# Side-chain replacements in a minibinder for an Lrp/AsnC regulator

The target is an Lrp/AsnC family transcriptional regulator from Streptomyces.

Target sequence: MDELDTAILRHLQEDARQSNRTIAQKVGIAPSTCLERIRLLRQRGVIRGYHAQVALPALNREVQAMVSVQVRPLNREVVTGFEQSVSRLPEVLSVYTMAGSDDFLVHVTAQDIGHLHAFLLERFTNRREIVSFRTSMIFQHLTNPVLEPLPPTGH

Starting binder sequence: MRRIRHELFLNRKNMKEFLRYIKREDPEAAQRLYEEAKRSRKGRLVYEPLRLLLYDPNAEEEVEVIQSVYLEDDMSIEEFEEILNE

The predicted pose of the binder on its target:
């Protein structure tokens, strides 16, 4: 990936609804060149998709929590089963499979604390592989929408 | 019988909401939490004795959930009482 692709990616990350012509103009290339570069970035999986960002309260998701989970036995079948079943639950935004003392982190949203508590009892405490879990309420989640390549190592 | 440990970390707002929820669902547990708060120094609470028995007619095993609830803020006994008497 060269400096041209990096510049195109920067503009797409700032506003993906910009027209191809606008991006081409900002980068200083022909629109046909910009279109082909974007097509290749998508084909290669560098651009993974385009998605709207939606405010969670508008979806009746007023509380957020991170749930740290320990499972036993710790093997591929148990890990994959947990990942697949939990990640499809409507309350779950993401699942992280972890090294270390916790096996998973599960980002959960809910209507309120009562819904969150009932969800945990219904969906977590009835799973035979779970040994323990810890729930911390999330008060803030900040993201960086525009990412540059990090410099190469070994310089 | 299988035992699961759960730790729940709440701020003042979340604790108030949780107390209202527990009062509706398990008034005896709410009363026990209040008695614990009265014994607490400086308003810190540890709610450890909540035992949940999963009832599922299809379940082959009972599960005891040992839940500890931690308040990371101070909350006065008056605030506790107000919620319980709502």
């Amino acid at each position: 990936m060269d400096e041209l692709d990096t510049a195109i990616l920067r503009h797409l990350q700032e506003d993906a609804r910009q027209s191809n012509r606008t991006i081409a103009q900002k980068v200083g290339i022909a629109p046909s060149t910009c279109l082909e570069r974007i097509r290749l970035l998508r084909q290669r999986g560098v651009i993974r998709g385009y998605h709207a960002q939606v405010a969670l309260p508008a979806l009746n998701r007023e509380v957020q929590a991170m749930v740290s989970v320990q499972v036993r036995p710790l093997n591929r079948e148990v890990v994959t089963g947990f990942e697949q079943s939990v990640s499809r639950l409507p309350e779950v935004l993401s699942v992280y499979t972890m090294a270390g003392s916790d096996d998973f982190l599960v980002h959960v949203t809910a209507q309120d604390i009562g819904h969150l508590h009932a969800f945990l009892l219904e969906r977590f405490t009835n799973r035979r592989e779970i040994v323990s879990f810890r729930t911390s309420m999330i008060f803030q989640h900040l993201t960086n929408p525009v990412l540059e390549p990090l410099p190469p190592t070994g310089h | 019988m299988r035992r699961i440990r759960h730790e729940l970390f709440l701020n003042r707002k979340n604790m108030k909401e949780f107390l209202r929820y527990i009062k509706r669902e398990d008034p005896e547990a709410a009363q026990r939490l209040y008695e614990e708060a009265k014994r607490s120094r400086k308003g810190r609470l540890v709610y450890e004795p909540l035992r949940l028995l999963l009832y599922d007619p299809n379940a082959e095993e009972e599960v005891e959930v040992i839940q500890s609830v931690y308040l990371e803020d101070d909350m006065s006994i008056e605030e506790f009482e107000e919620i319980l008497n709502e």

Every structure and binding verdict here comes from a computed interface, not a measurement.

## Design 1

Q: If the binder carries Gln67→Glu, does its predicted binding get stronger?

A: Yes, it gets stronger. Glu67, on the binder's third strand, keeps glutamine's hydrogen bond to target His117 and also rests against that residue. A carboxylate may be the better partner for histidine. Although binder Arg2 loses its bond to the backbone of target Ile130, this becomes the parent sequence.

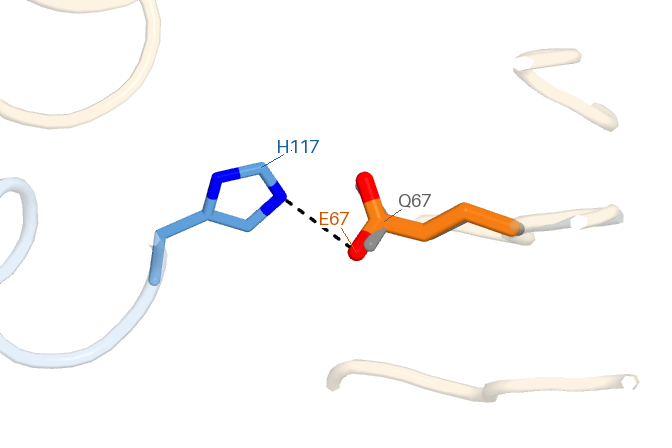
Gln67→Glu beside target His117, with the old side chain gray, the new one orange and target residues blue. Here and below, any dashes link polar atoms that lie close in one sampled model; the text counts only contacts that most of the models share.

## Design 2

Q: Does Ile4→Trp favour or disfavour predicted binding?

A: It strongly disfavours binding. Ile4, on the binder's first strand, nestles against target Thr125 and Phe133, whereas the variant cannot be placed reliably. The indole is probably too bulky for that space.

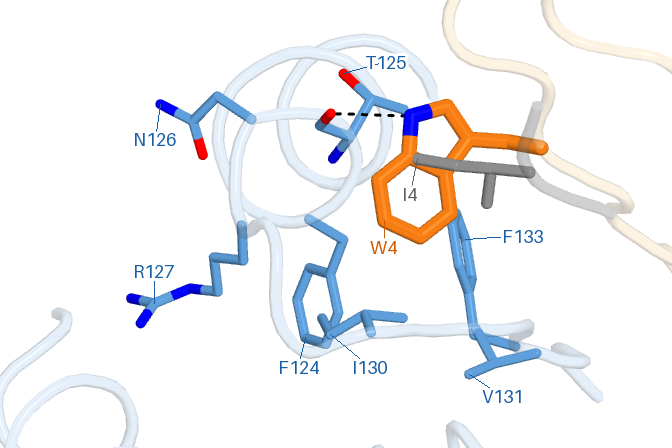
Ile4→Trp near target Thr125 and Phe133.

## Design 3

Q: With Val63→Ser + Glu67→Arg + Leu84→Phe, does modelled binding drop?

A: Yes, sharply, leaving no dependable complex. In the parent sequence, Val63 only grazes target Thr125 and Leu84 has no lasting contact. Reversing the charge beside target His117 is therefore a plausible cause, though it is not tested alone.

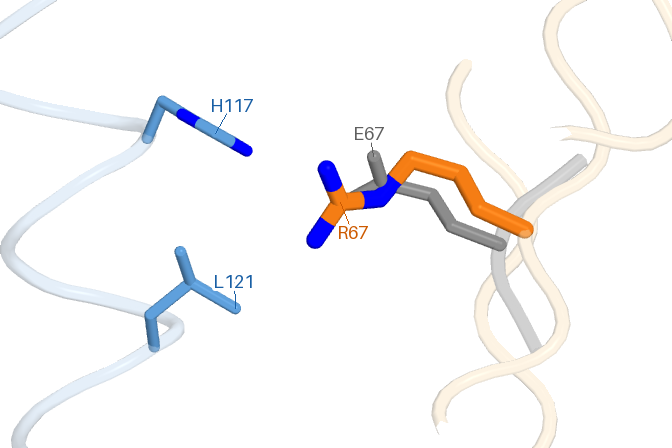
Glu67→Arg with target His117 and Leu121.

## Design 4

Q: Is Glu7→Val + Tyr21→Asp + Val63→Ser predicted to bind more strongly than the parent sequence?

A: No, far more weakly, and its placement is uncertain. Binder Glu7 originally lies against target Arg134, while Tyr21, on the first helix, meets target Gly114 and hydrogen-bonds to His117. Losing the complementary charge or the ring could hurt, as could Val63→Ser, shared with Design 3.

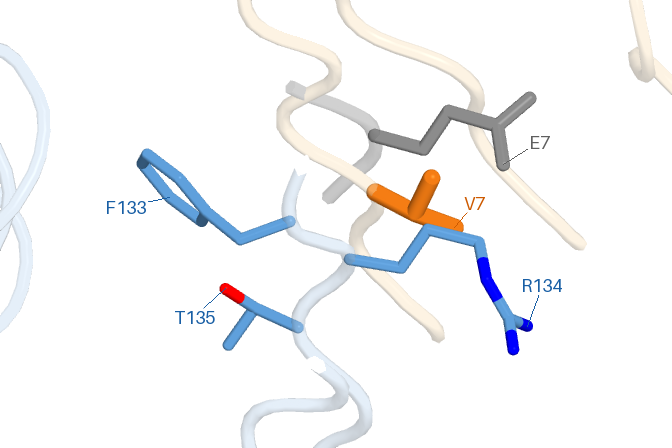
Glu7→Val with target Phe133, Arg134 and Thr135.

## Design 5

Q: If the binder carries Ile4→Glu + Phe9→Trp + Leu52→Lys, does computed binding strengthen?

A: No, it weakens greatly, and no trustworthy arrangement emerges. Binder Ile4 and Leu52 normally cover target Phe133 and Leu121 respectively, where burying charges is probably costly. The effect of enlarging binder Phe9, beside target Arg134, cannot be separated.

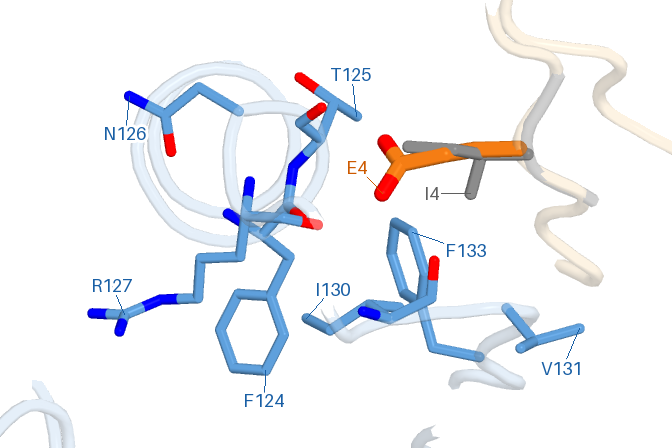
Ile4→Glu near target Thr125 and Phe133.

## Design 6

Q: Is Arg2→Asp expected to favour or disfavour binding?

A: It disfavours binding. Arg2, early in the binder's first strand, hydrogen-bonds to the target backbone at Thr125 and Arg127 and leans on Arg128. Aspartate holds none of these contacts, probably because it is short and cannot donate hydrogen bonds to carbonyls.

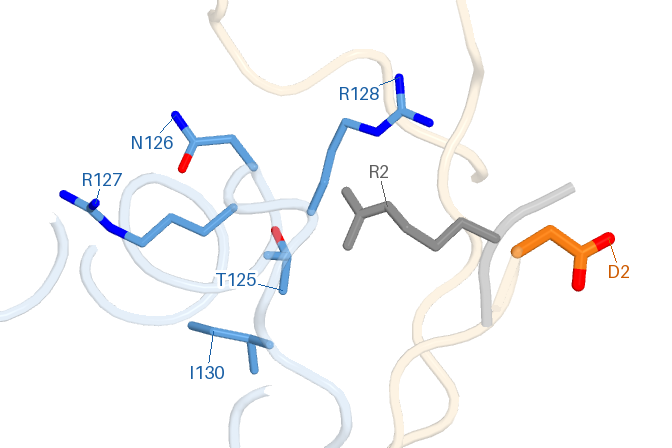
Arg2→Asp with target Thr125, Arg127 and Arg128.

## Design 7

Q: With Leu52→Phe + Ala59→Tyr, does predicted binding drop?

A: No, it climbs. On the binder's second strand, Phe52 retains leucine's contact with target Leu121 and adds His117. In a binder loop, Tyr59 lies against target Arg128, which alanine scarcely reaches. Either ring may help by covering more surface. Both join the parent sequence, despite binder Arg2 losing its bond to target Arg127.

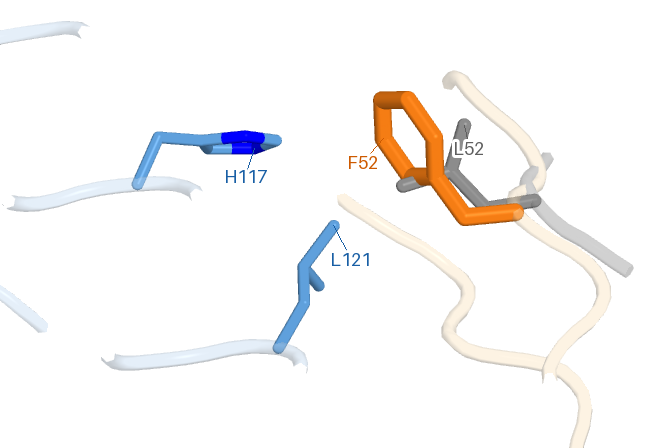
Leu52→Phe with target His117 and Leu121.

## Design 8

Q: Is Arg2→Trp + His6→Leu + Asn14→Val a stronger predicted binder than the parent sequence?

A: No, it is much weaker, with no reliable binding geometry. The new side chains cannot reproduce the hydrogen bonding of binder Arg2 and His6 with target Thr125 and Thr135 in full, which may explain the loss. Binder Asn14, touching target Met137, also changes.

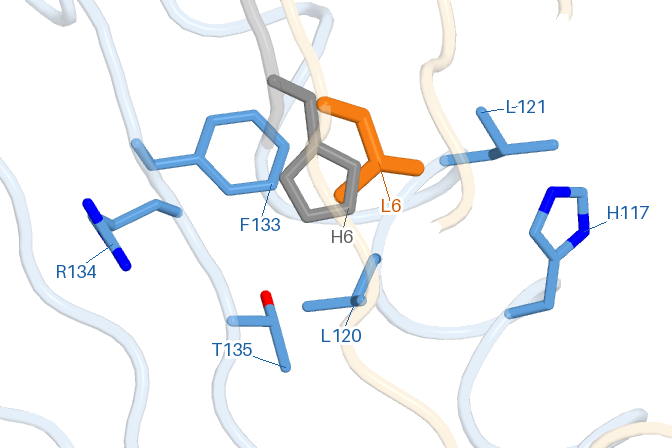
His6→Leu near target Phe133, Arg134 and Thr135.

## Design 9

Q: If the binder carries Arg3→Met + Tyr21→His + Asp56→Tyr, does modelled binding get stronger?

A: No, it weakens instead. Binder position 3 stays peripheral, and His21 keeps tyrosine's partners. Tyr56 extends aspartate's contact with target Asn126 to Thr125 and hydrogen-bonds to both, while binder Leu54 loses Thr125. These contacts, largely gains, do not explain the decline.

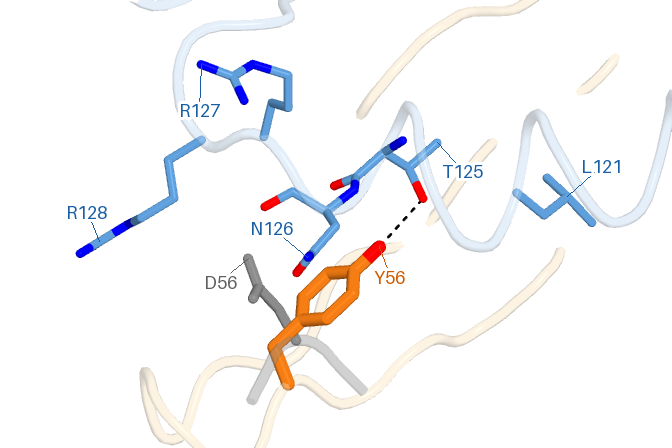
Asp56→Tyr near target Thr125 and Asn126.

## Design 10

Q: Does Asn14→Leu + Phe18→Leu favour or disfavour computed binding?

A: It disfavours binding. On the binder's first helix, Leu14 keeps target Met137 and adds Phe139, while Leu18 still meets target Ile113 and His117. However, binder Tyr21 loses its hydrogen bond to that histidine, perhaps because the helix settles differently.

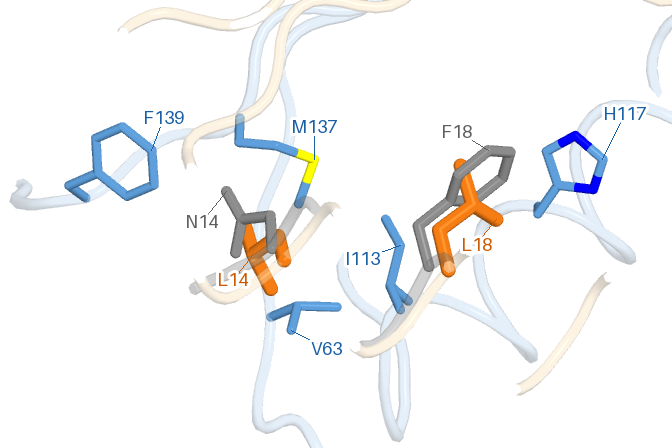
Asn14→Leu + Phe18→Leu near target Ile113, His117, Met137 and Phe139.

## Design 11

Q: With Arg2→Asp + Glu7→Gln, is binding expected to drop?

A: Yes, steeply. Binder Asp2 again loses arginine's hold on target Thr125 and Arg128. Gln7 preserves backbone pairing and contact with target Arg134 but lacks the negative charge. That may deepen the loss relative to Design 6, although the parent sequences differ.

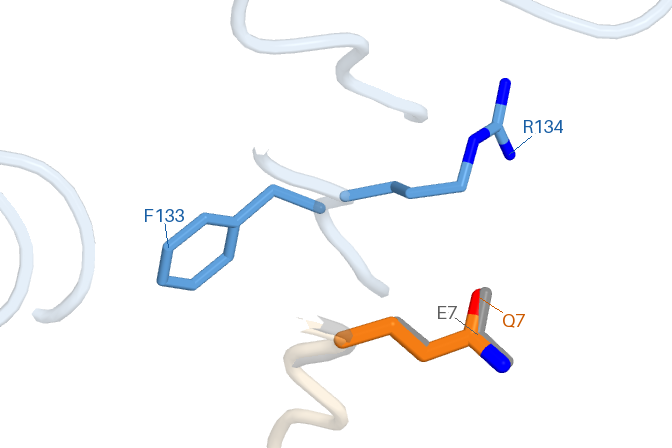
Glu7→Gln with target Phe133 and Arg134.

## Design 12

Q: Is Leu8→Asn + Leu54→Trp predicted to bind more strongly than the parent sequence?

A: No, more weakly. Binder Trp54 adds target Glu122 and Asn126 to leucine's partners, Leu121 and Thr125. On the first strand, however, Asn8 only brushes target Thr135, where leucine sits snugly. Lost nonpolar packing may outweigh the gain, or tryptophan may fit awkwardly.

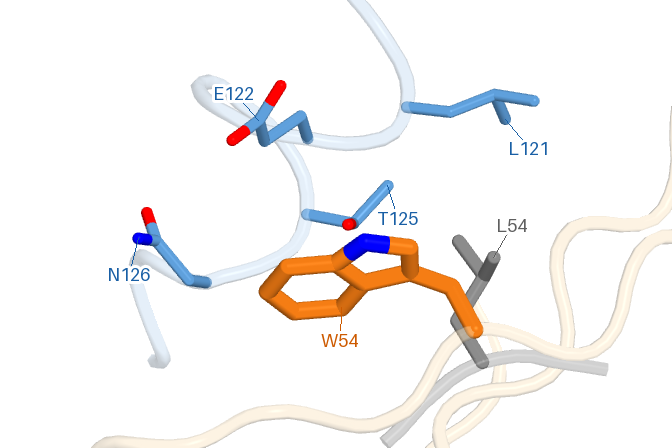
Leu54→Trp with target Leu121, Glu122, Thr125 and Asn126.

## Design 13

Q: If the binder carries Arg5→Lys + Phe9→Tyr + Leu45→Gly, does predicted binding strengthen?

A: Yes, it strengthens. Binder Lys5 keeps the backbone bonds to target Val131 and Phe133. Tyr9 stays against target Arg134 and paired with Thr135, but loses a backbone bond to Met137. Binder loop position 45 has no stable contact either way, and Leu10 gains target Ile113. The contacts offer no clear cause, and all three replacements enter the parent sequence.

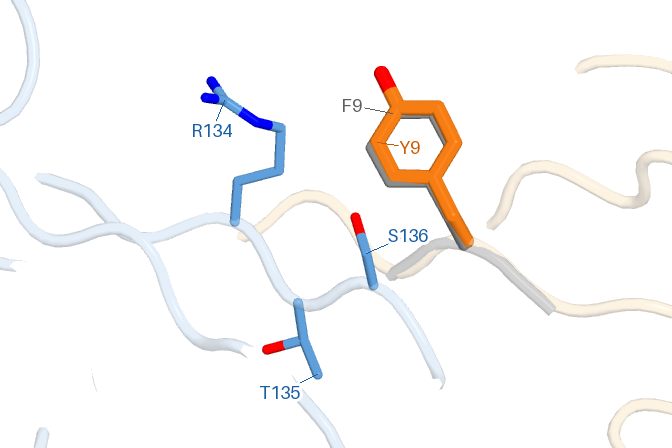
Phe9→Tyr with target Arg134, Thr135 and Ser136.

## Design 14

Q: Does Lys16→Ile + Asp56→Ser + Asn58→Glu favour or disfavour modelled binding?

A: It disfavours binding. Binder position 16 remains without a lasting contact, and 58 still skims target Asn126. Ser56 trades packing against that asparagine for a hydrogen bond, while target Ile113 exchanges binder Leu10 for Glu17. Poorer packing at either spot might be responsible.

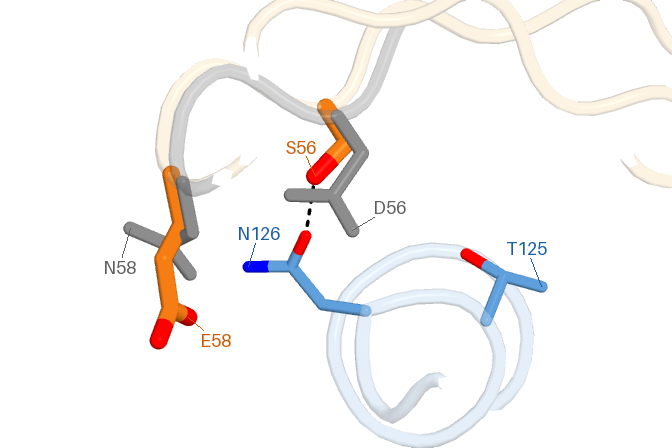
Asp56→Ser + Asn58→Glu with target Thr125 and Asn126.

## Design 15

Q: With Lys5→Tyr + His6→Phe + Tyr59→Glu, does computed binding drop?

A: Yes, greatly. Binder Tyr5 adds contact with target Ser132, and Glu59 swaps ring packing for a salt bridge with target Arg128. Phe6 keeps target Phe133 and reaches His117, Leu120 and Leu121, but gives up the hydrogen bond to Thr135. Losing that bond or the Tyr59 ring may outweigh the additions.

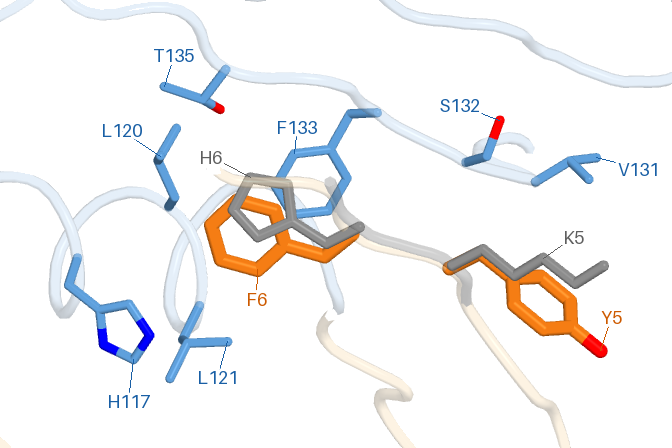
Lys5→Tyr + His6→Phe near target Leu121, Ser132, Phe133 and Thr135.

## Design 16

Q: Is His6→Ala + Tyr21→Gln + Phe52→Tyr a stronger predicted binder than the parent sequence?

A: No, it is far weaker, and its position on the target is unresolved. The binder loses the His6 side chain that bonds to target Thr135 and the Tyr21 ring beside target His117, and gains a hydroxyl on the ring that covers target Leu121. Any of these could contribute.

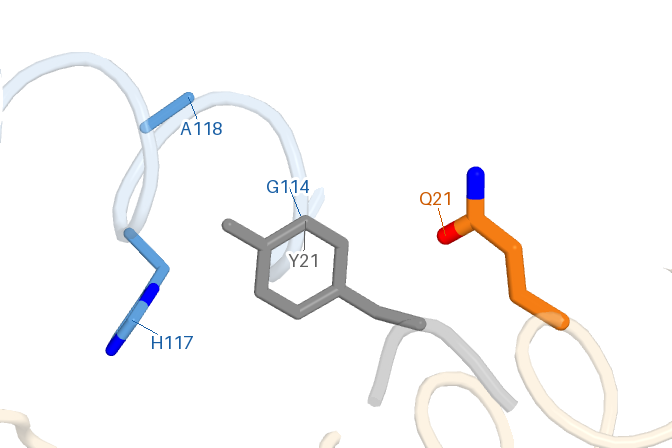
Tyr21→Gln overlaid on the parent sequence's pose, with target Gly114, His117 and Ala118.

## What the predictions favour

Design 13 is the best overall, with far stronger predicted binding than the start and a confidently modelled interface. It carries Arg5→Lys + Phe9→Tyr + Leu45→Gly + Leu52→Phe + Ala59→Tyr + Gln67→Glu.

Final sequence: MRRIKHELYLNRKNMKEFLRYIKREDPEAAQRLYEEAKRSRKGRGVYEPLRFLLYDPNYEEEVEVIESVYLEDDMSIEEFEEILNE

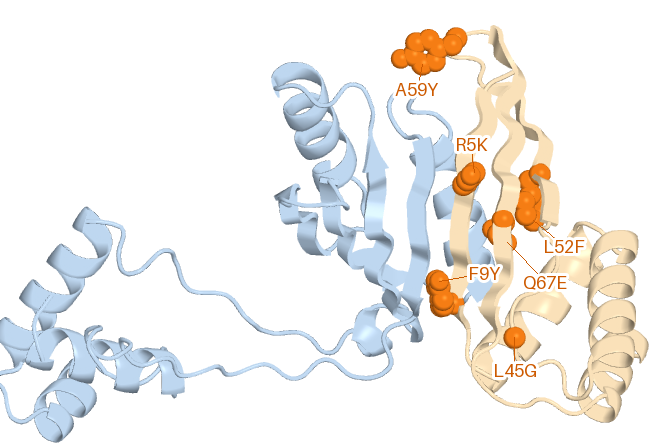
The final complex, with the target pale blue, the binder pale orange and side chains that differ from the start as orange spheres.

The predictions favour a binder strand whose positions 5, 7 and 9 pair with the target backbone at Val131, Phe133 and Thr135. Along it, they prefer a long hydrogen-bond donor, arginine, at 2 and compact, nonpolar isoleucine at 4. Combined replacements also suggest keeping His6, acidic Glu7 and nonpolar Leu8.

Around target His117 and Leu121, they favour binder Glu67 and, less certainly, aromatic rings at 18, 21 and 52. Binder Tyr59 appears to suit target Arg128.

They discourage tryptophan at binder position 4, aspartate at 2 and, tentatively, charges at 4 or 52 and nonpolar residues at 6. Extra contacts alone do not guarantee better predicted binding, especially when existing hydrogen bonds or packing are given up.